The target, ureidoglycolate hydrolase: MSGTLHYLDAQTLSADAFELYGDVLENKTNQRRRDFSTPFAGLDAGTTPRFWVNCLQPSPTRSIVIDLMECHPRSPQTFIPMREVPYLIAVALSGDDGLPDPRTLSAFTSEGGQGVCYRRSVWHFAFTSLDDINEVAVIMADSGHGDTLFARLAQPVIVDLSSRGTS

The starting design, a 70-residue minibinder: MKKFDSFEELKEYVRENPELFFGSPISDEQLEEIFETFRDSYKRGLFPANVAGMNFPDELINLVEEFFKQ

Backbone model:
Amino acid sequence: MSGTLHYLDAQTLSADAFELYGDVLENKTNQRRRDFSTPFAGLDAGTTPRFWVNCLQPSPTRSIVIDLMECHPRSPQTFIPMREVPYLIAVALSGDDGLPDPRTLSAFTSEGGQGVCYRRSVWHFAFTSLDDINEVAVIMADSGHGDTLFARLAQPVIVDLSSRGTS
Amino acid sequence: MKKFDSFEELKEYVRENPELFFGSPISDEQLEEIFETFRDSYKRGLFPANVAGMNFPDELINLVEEFFKQ
């Protein structure tokens, strides 16, 4: 069936590289306070905030298969890791068919100490802990209607992090 | 706890109860994509880690995990 493996290089998470997909939640200014408007941007009237914490086991392998993606058309979604544990995320914009556009598919790693907020309708892979258990706060709005769409990539891709172990 | 004789039977149970598992109707196409992913992830040794960070309720993940363990 599938004879050729498709690979995607991961980048270090940074605000510049992530700009099309959302915000990287960190201060990194010379000001005590940095405000972010994205987490609740564009919400319908009457929505209710939802806040939960996922306890995520680390990926059993350093070869991560990006396959199923999800998006939330009515709400941005915020992820705040609560431990200093490395993680992987992957994102894509919608193509003309409304599905994840593989030409915009990007993967990012972080050593921790940063969160992310995806803009509405940005396709994303499961937030993936590396090396250890993480606890990840998740924040979004709930409109009382379903707001999650799922789609598999037409061609799954592999992010190979095997060479990223500590030395 | 419900037991299922096949993965297809489990999928059909979820299809019949979309409000319980997704809080709203879900298309047959999306349900097929999700369940194919669960099966593929299990075969790769990645389930549930590669899907647990998605917006699935624990009830769905636990039900599928129990099926794979039986």

The site spans target strands and loops, with hydrophobic Val65, Leu68, Phe125 and Phe150 alongside charged Asp67, Glu70 and Arg152. The binder meets it with helix 2, helix 3 and the following loop. Every structure and binding effect described here is computed, not measured.

## Trial 1

What does p.Arg44Lys + p.Asn50Ser + p.Val51Ile do to the starting binder?

Computed binding goes down. In helix 2, Arg44 rests against target Val65 and forms a salt bridge with target Asp67; the shorter lysine loses the bridge and only grazes Val65. Binder positions 50 and 51 remain marginal contacts, so the missing bridge is a plausible cause.

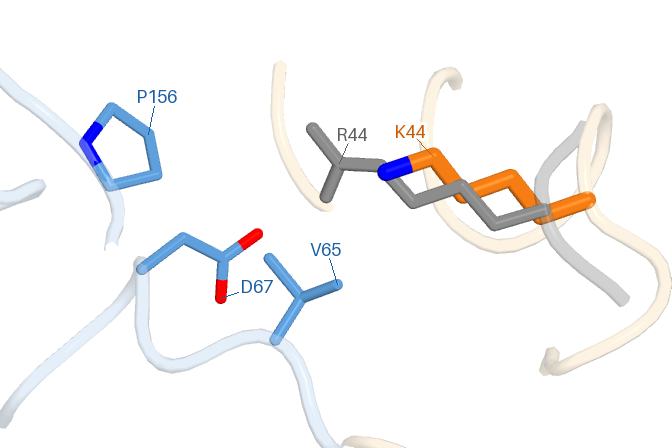
The change p.Arg44Lys, old side chain gray and new orange, with target Val65, Asp67 and Pro156 in blue. Throughout, dashed lines are the polar contacts of just the one model drawn; the text follows the consensus of the predictions, so the two can differ.

## Trial 2

How does p.Phe22Glu + p.Gly45Glu + p.Met54Lys fare?

It ranks far worse than the start and cannot be placed reliably. The binder's loop residue Met54 originally nestles among target Leu68, Met69, Glu70, Phe125 and Ala126. Burying a charge there is probably costly, though the new glutamates may also contribute.

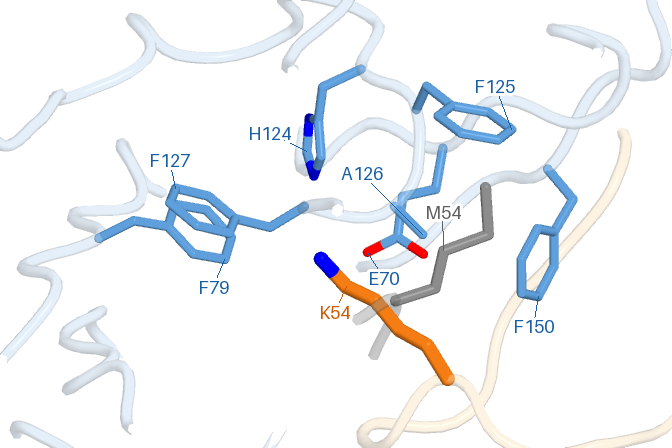
The change p.Met54Lys near target Glu70, Phe125, Ala126 and Phe150.

## Trial 3

What about the aromatic pair p.Thr37Tyr + p.Met54Trp?

The design scores far below the start, with no dependable bound structure. Binder Thr37 originally touches target Leu68 and hydrogen-bonds to target Arg152. Large rings may not fit there or in the space methionine occupies.

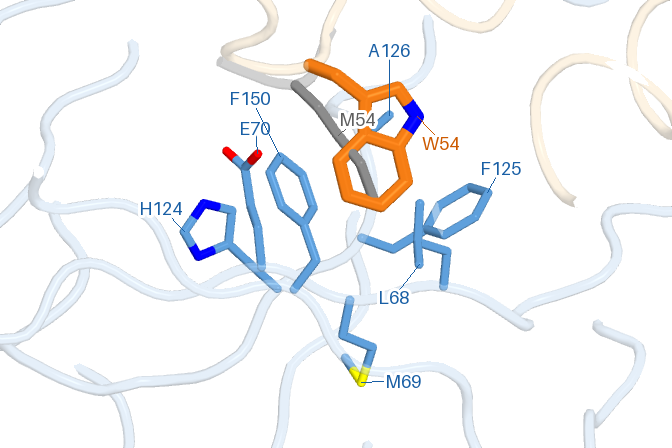
The change p.Met54Trp with target Leu68, Met69, Glu70 and Phe125.

## Trial 4

Where does p.Gln30Ala + p.Val51Thr land?

It ranks worse than the start. Ala30 settles against target Phe150 and Ala151, while position 51 loses a faint contact. Binder Thr37 and Asp40 both lose their polar bonds to target Arg152, which may outweigh the added packing.

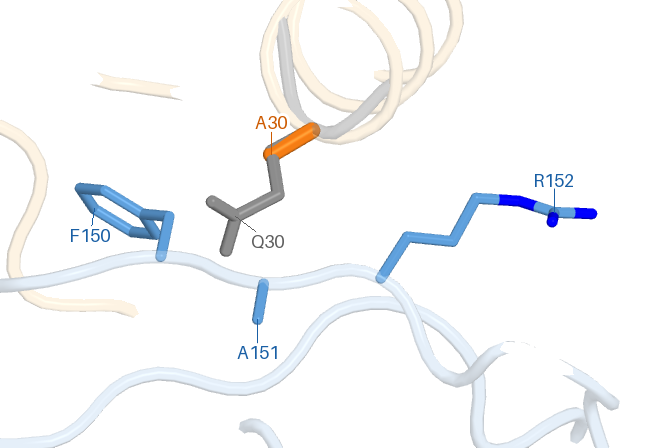
The change p.Gln30Ala by target Phe150, Ala151 and Arg152, the old binder overlaid on the new pose.

## Trial 5

What follows from p.Glu36Asp + p.Asn55Asp?

Computed binding goes up, making this the running best. Asp55 keeps the loop's hydrogen bonds to target Glu70 and Thr148, trades target His72 for Trp52, and gains a salt bridge with target Arg50. That pairing may offset the bridge to target Arg152 that the shorter Asp36 gives up.

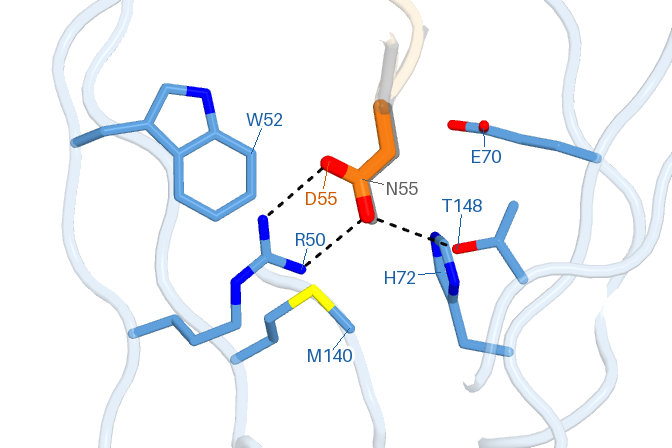
The change p.Asn55Asp among target Arg50, Trp52, Glu70, His72 and Thr148.

## Trial 6

How does the running best respond to p.Phe22Leu + p.Thr37Ser?

It ranks better, and both changes carry forward. Ser37 stays against target Leu68 and Arg152 but now hydrogen-bonds to target Asp67. Elsewhere, binder Asn50 gains target Phe125, and Asp55 loses its bond to target Thr148. Position 22 has no lasting contact before or after, and neither change is tested alone.

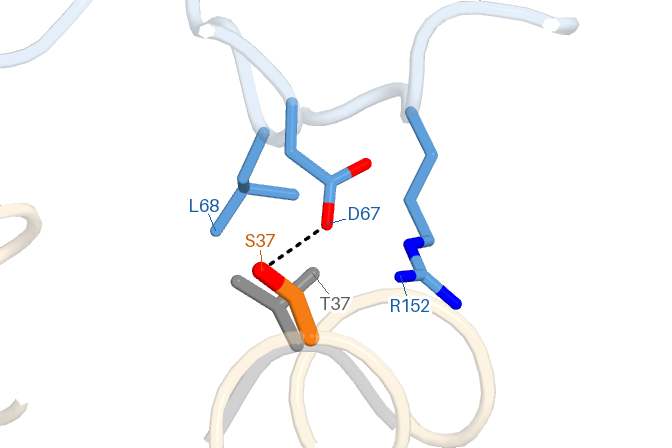
The change p.Thr37Ser beside target Asp67, Leu68 and Arg152.

## Trial 7

What happens with p.Ile26Val + p.Ala52Ser?

Computed binding drops sharply. Neither new residue holds a target contact, whereas Ala52 brushes target Asn54 and Leu56. The binder shifts, and its Gln30 loses a hydrogen bond to the backbone of target Phe150. The contacts do not explain the shift.

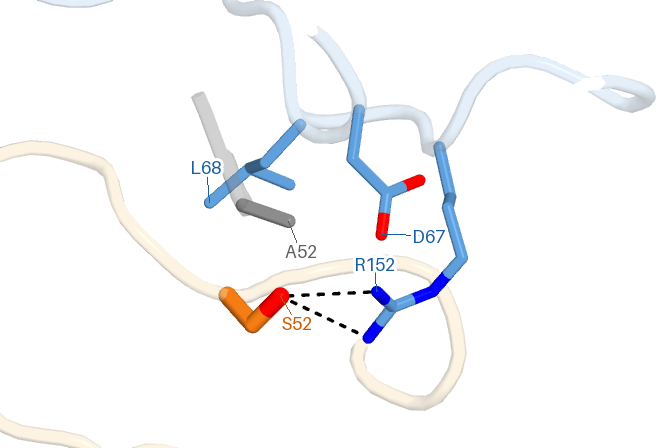
The change p.Ala52Ser with target Asp67, Leu68 and Arg152, the old binder overlaid on the new pose.

## Trial 8

How does p.Asp40Gly + p.Ala52Arg compare?

It scores far below the running best. Gly40 gives up the salt bridge to target Arg152, and Arg52 merely skims target Leu56. Glycine may also loosen helix 2.

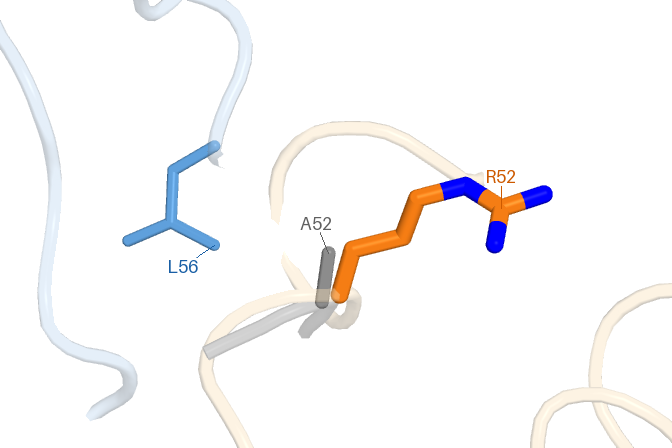
The change p.Ala52Arg next to target Leu56.

## Trial 9

What comes of p.Pro25Glu + p.Asn50Phe + p.Ala52Ser?

The design is expected to be a stronger binder and becomes the running best. Phe50 reaches target Leu68 as well as Phe125, plausibly suiting this hydrophobic patch. Ser52 lies against target Leu56 and hydrogen-bonds to the backbone of target Gln57, while Glu25 makes only glancing contacts. Serine at 52 is thus acceptable here, suggesting that trial 7 reflects p.Ile26Val or different surroundings.

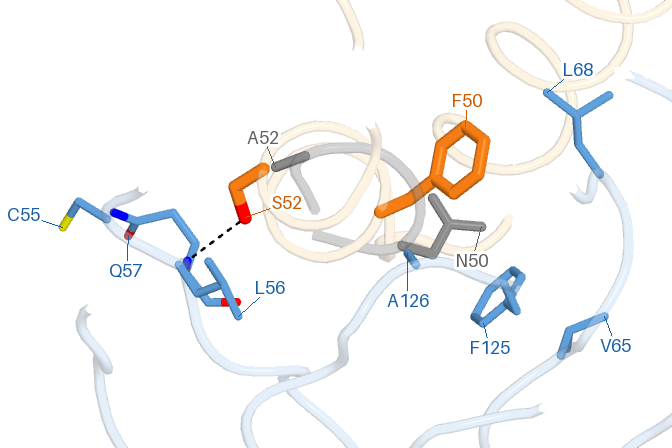
The changes p.Asn50Phe + p.Ala52Ser with target Leu56, Gln57, Leu68 and Phe125.

## Trial 10

What is the effect of p.Pro18Met + p.Leu46Asp?

Computed binding goes down. Met18 gains target Phe150, but binder Ile26 loses it. Leu46 covers target Pro60 and Val65, whereas aspartate keeps only Pro60; a charge probably suits that nonpolar surface poorly.

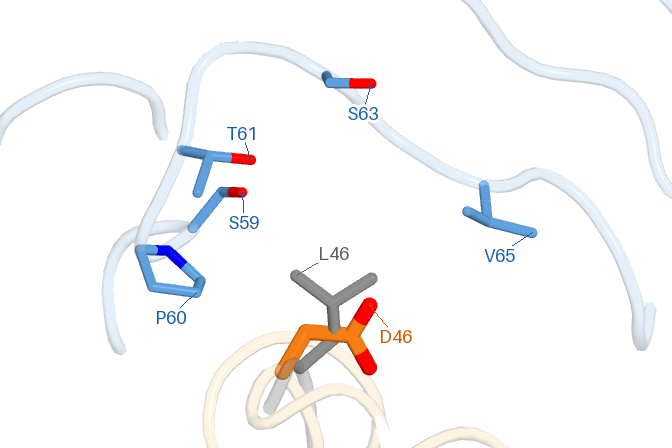
The change p.Leu46Asp near target Pro60 and Val65.

## Trial 11

How does helix 3 take p.Phe50Asp + p.Ser52Tyr + p.Gly53Val?

The design ranks far worse, and its placement is uncertain. The changes remove Phe50's ring and enlarge two small residues. Gly53 normally bonds backbone to backbone with target Phe127, a close approach that valine could obstruct.

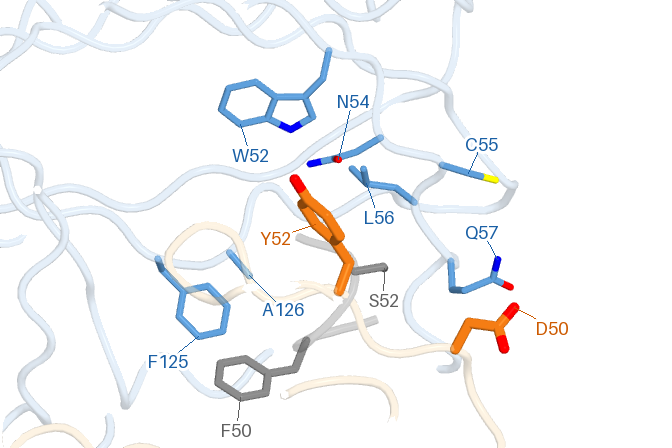
The changes p.Ser52Tyr + p.Phe50Asp near target Leu56, Gln57 and Phe125, the variant overlaid on the earlier pose.

## Trial 12

Where does p.Asp36Trp + p.Pro48Asn + p.Phe56Met leave the design?

It scores far below the running best. The three positions keep their respective target neighbors, Arg152, Gln57 and Phe150. However, binder Gln30 and Ser37 lose hydrogen bonds and Arg44 its salt bridge, so the cost may be indirect.

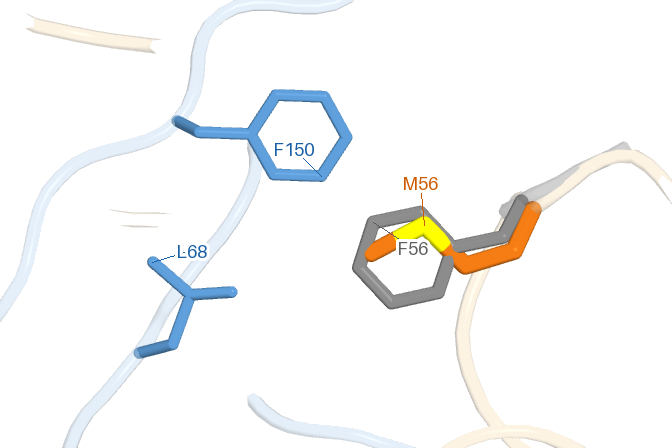
The change p.Phe56Met beside target Leu68 and Phe150.

## Trial 13

What does p.Glu32Tyr + p.Phe67Ala do?

Computed binding falls steeply. Neither position steadily touches the target before or after, yet binder Arg44 loses its bridge to target Asp67. Removing Phe67 from helix 4 may unsettle the binder's fold, which these contacts cannot establish.

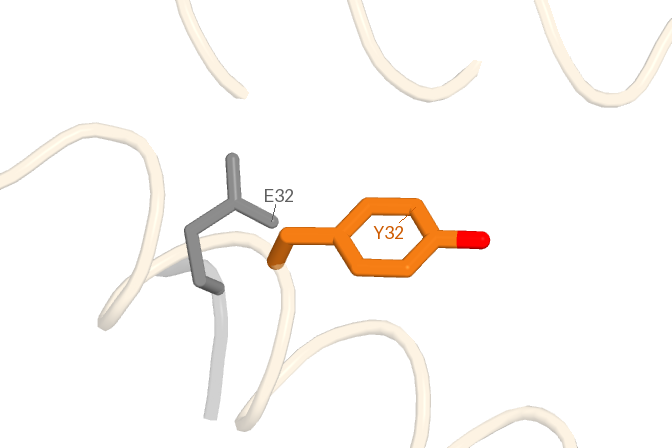
The change p.Glu32Tyr, with no target residue near enough to draw.

## Trial 14

How does p.Ala49Tyr + p.Phe56Met turn out?

It is expected to be a much weaker binder. Position 49 trades target Ser59 for Gln57 and Pro60, while binder Pro48 loses Gln57. Met56 still meets target Phe150, but binder Gln30 and Ser37 lose their hydrogen bonds, as in trial 12. The shared methionine is a suspect, though never isolated.

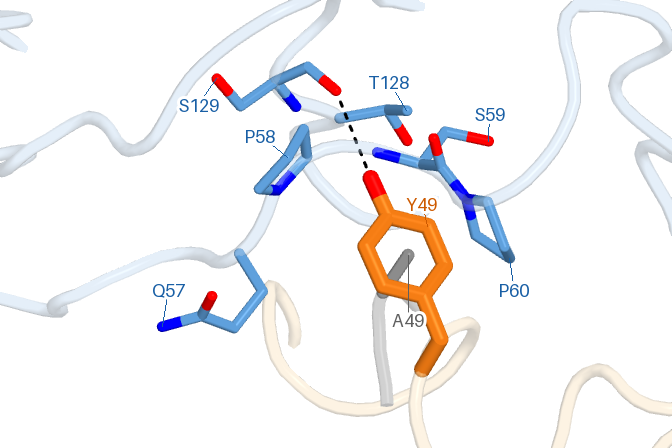
The change p.Ala49Tyr along target Gln57, Ser59 and Pro60.

## Trial 15

What results from p.Asp40Tyr + p.Asp55Arg?

The design ranks far worse. Tyr40 cannot form aspartate's salt bridge with target Arg152, although binder Asp36 picks one up. Arg55 keeps its backbone bond to target Glu70 but exchanges target His72 and Thr148 for Trp52 and Met140. Its positive charge may be unwelcome near target Arg50.

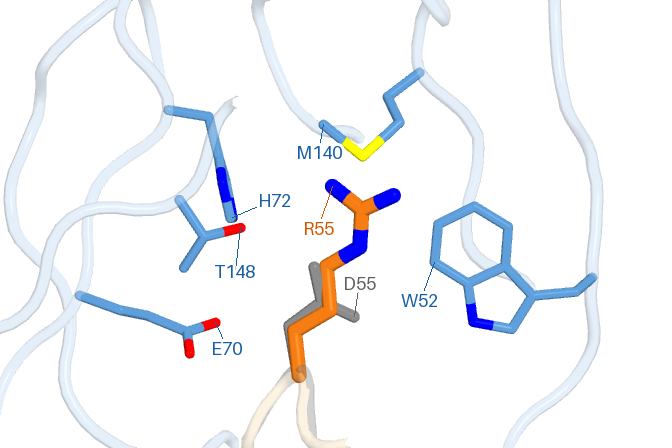
The change p.Asp55Arg among target Trp52, Glu70, His72, Met140 and Thr148.

## Trial 16

And how does p.Glu33Trp + p.Pro48Asn + p.Ser52His fare?

It ranks about level with the running best, which stays. Trp33 keeps target Arg152 and spreads onto target Leu99, Phe150 and Ala151. Meanwhile, positions 48 and 52 both let go of target Gln57, so gains and losses may cancel.

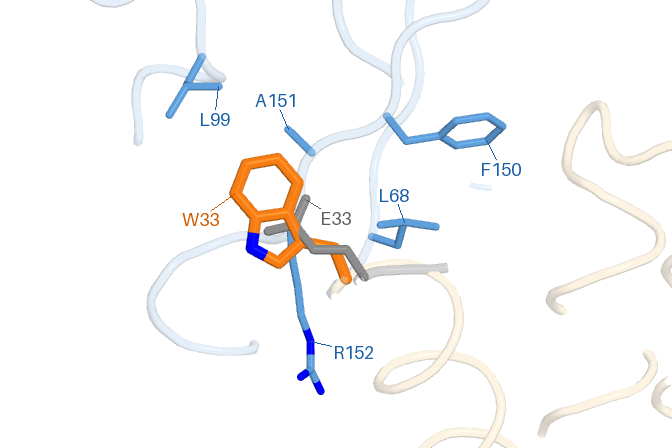
The change p.Glu33Trp with target Leu99, Phe150, Ala151 and Arg152.

## Trial 17

What happens with p.Pro48Asn + p.Gly53Met + p.Met54Tyr?

Computed binding goes far down, leaving no trustworthy arrangement. In the running best, Gly53 approaches target Phe127 and Met54 fits among target Leu68, Glu70, Ala126 and Phe150. Extra bulk probably crowds this spot.

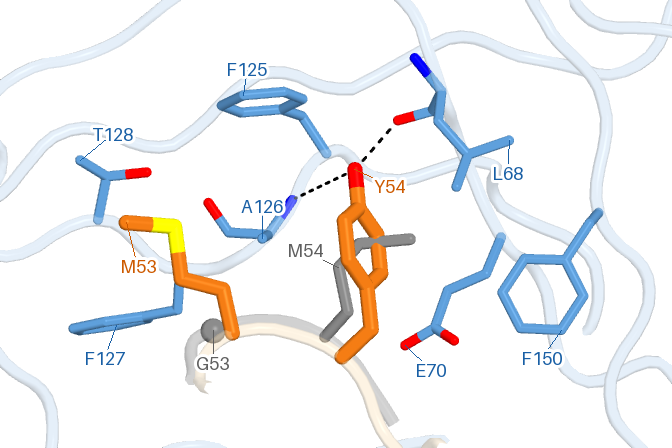
The changes p.Met54Tyr + p.Gly53Met near target Leu68, Ala126, Phe127 and Phe150.

## Trial 18

Where does p.Asp40Leu + p.Ala49Gly land?

It scores far below the running best and has no reliable placement. Leucine cannot pair with the charge of target Arg152, and glycine removes the side chain beside target Ser59. Every replacement of Asp40 accompanies a large drop, suggesting that its charge matters.

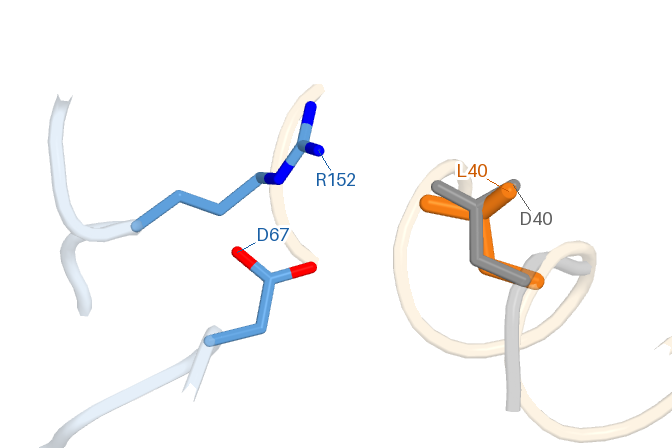
The change p.Asp40Leu beside target Asp67 and Arg152.

## Trial 19

What about p.Glu33Ser + p.Phe56Tyr?

A much weaker binder is expected. Ser33 still touches target Arg152, and Tyr56 target Phe150, but binder Gln30 and Ser37 lose their hydrogen bonds. Those losses accompany every replacement of Phe56, hinting that phenylalanine helps seat the binder.

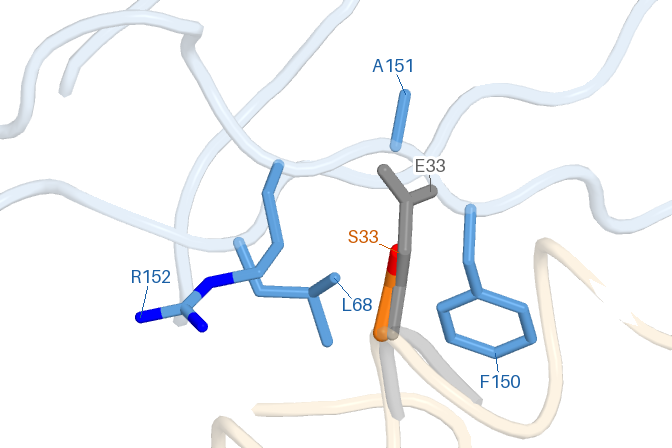
The change p.Glu33Ser near target Phe150, Ala151 and Arg152.

## The overall best

The design from trial 9 ranks far better than the start. It carries p.Phe22Leu + p.Pro25Glu + p.Glu36Asp + p.Thr37Ser + p.Asn50Phe + p.Ala52Ser + p.Asn55Asp, and its interface is predicted with confidence.

Its sequence: MKKFDSFEELKEYVRENPELFLGSEISDEQLEEIFDSFRDSYKRGLFPAFVSGMDFPDELINLVEEFFKQ

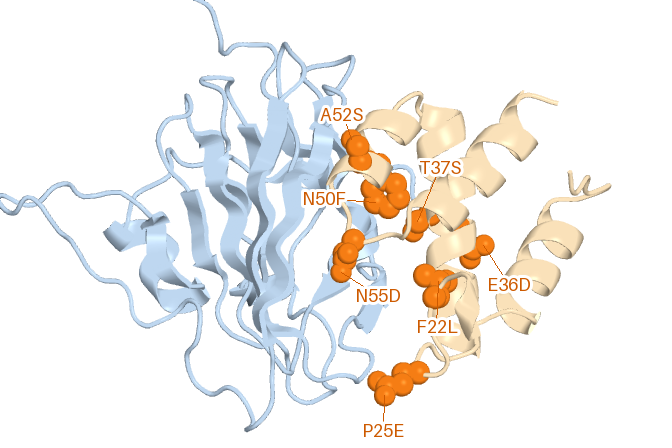
The final complex, target pale blue and binder pale orange, with side chains that differ from the start as orange spheres.

## What does this target want from a binder?

Because the changes come in groups, preferences at single positions are inferences. The predictions favor hydrophobic cover for target Leu68, Phe125 and Phe150, supplied by binder Ile26, Ile34, Phe50, Met54 and Phe56, with binder Leu46 over target Pro60 and Val65.

Around that patch, they favor binder Asp40 and Arg44 paired with target Arg152 and Asp67, respectively. Hydrogen bonds come from the binder's Gln30, small hydroxyl side chains at 37 and 52, the Gly53 backbone and an aspartate at 55.

They disfavor bulk at binder position 53, a charge or ring at 54, an acid at 46 or 50, arginine at 55, and replacement of Asp40 or Phe56. Even binder Phe67, which has no steady target contact, appears worth keeping.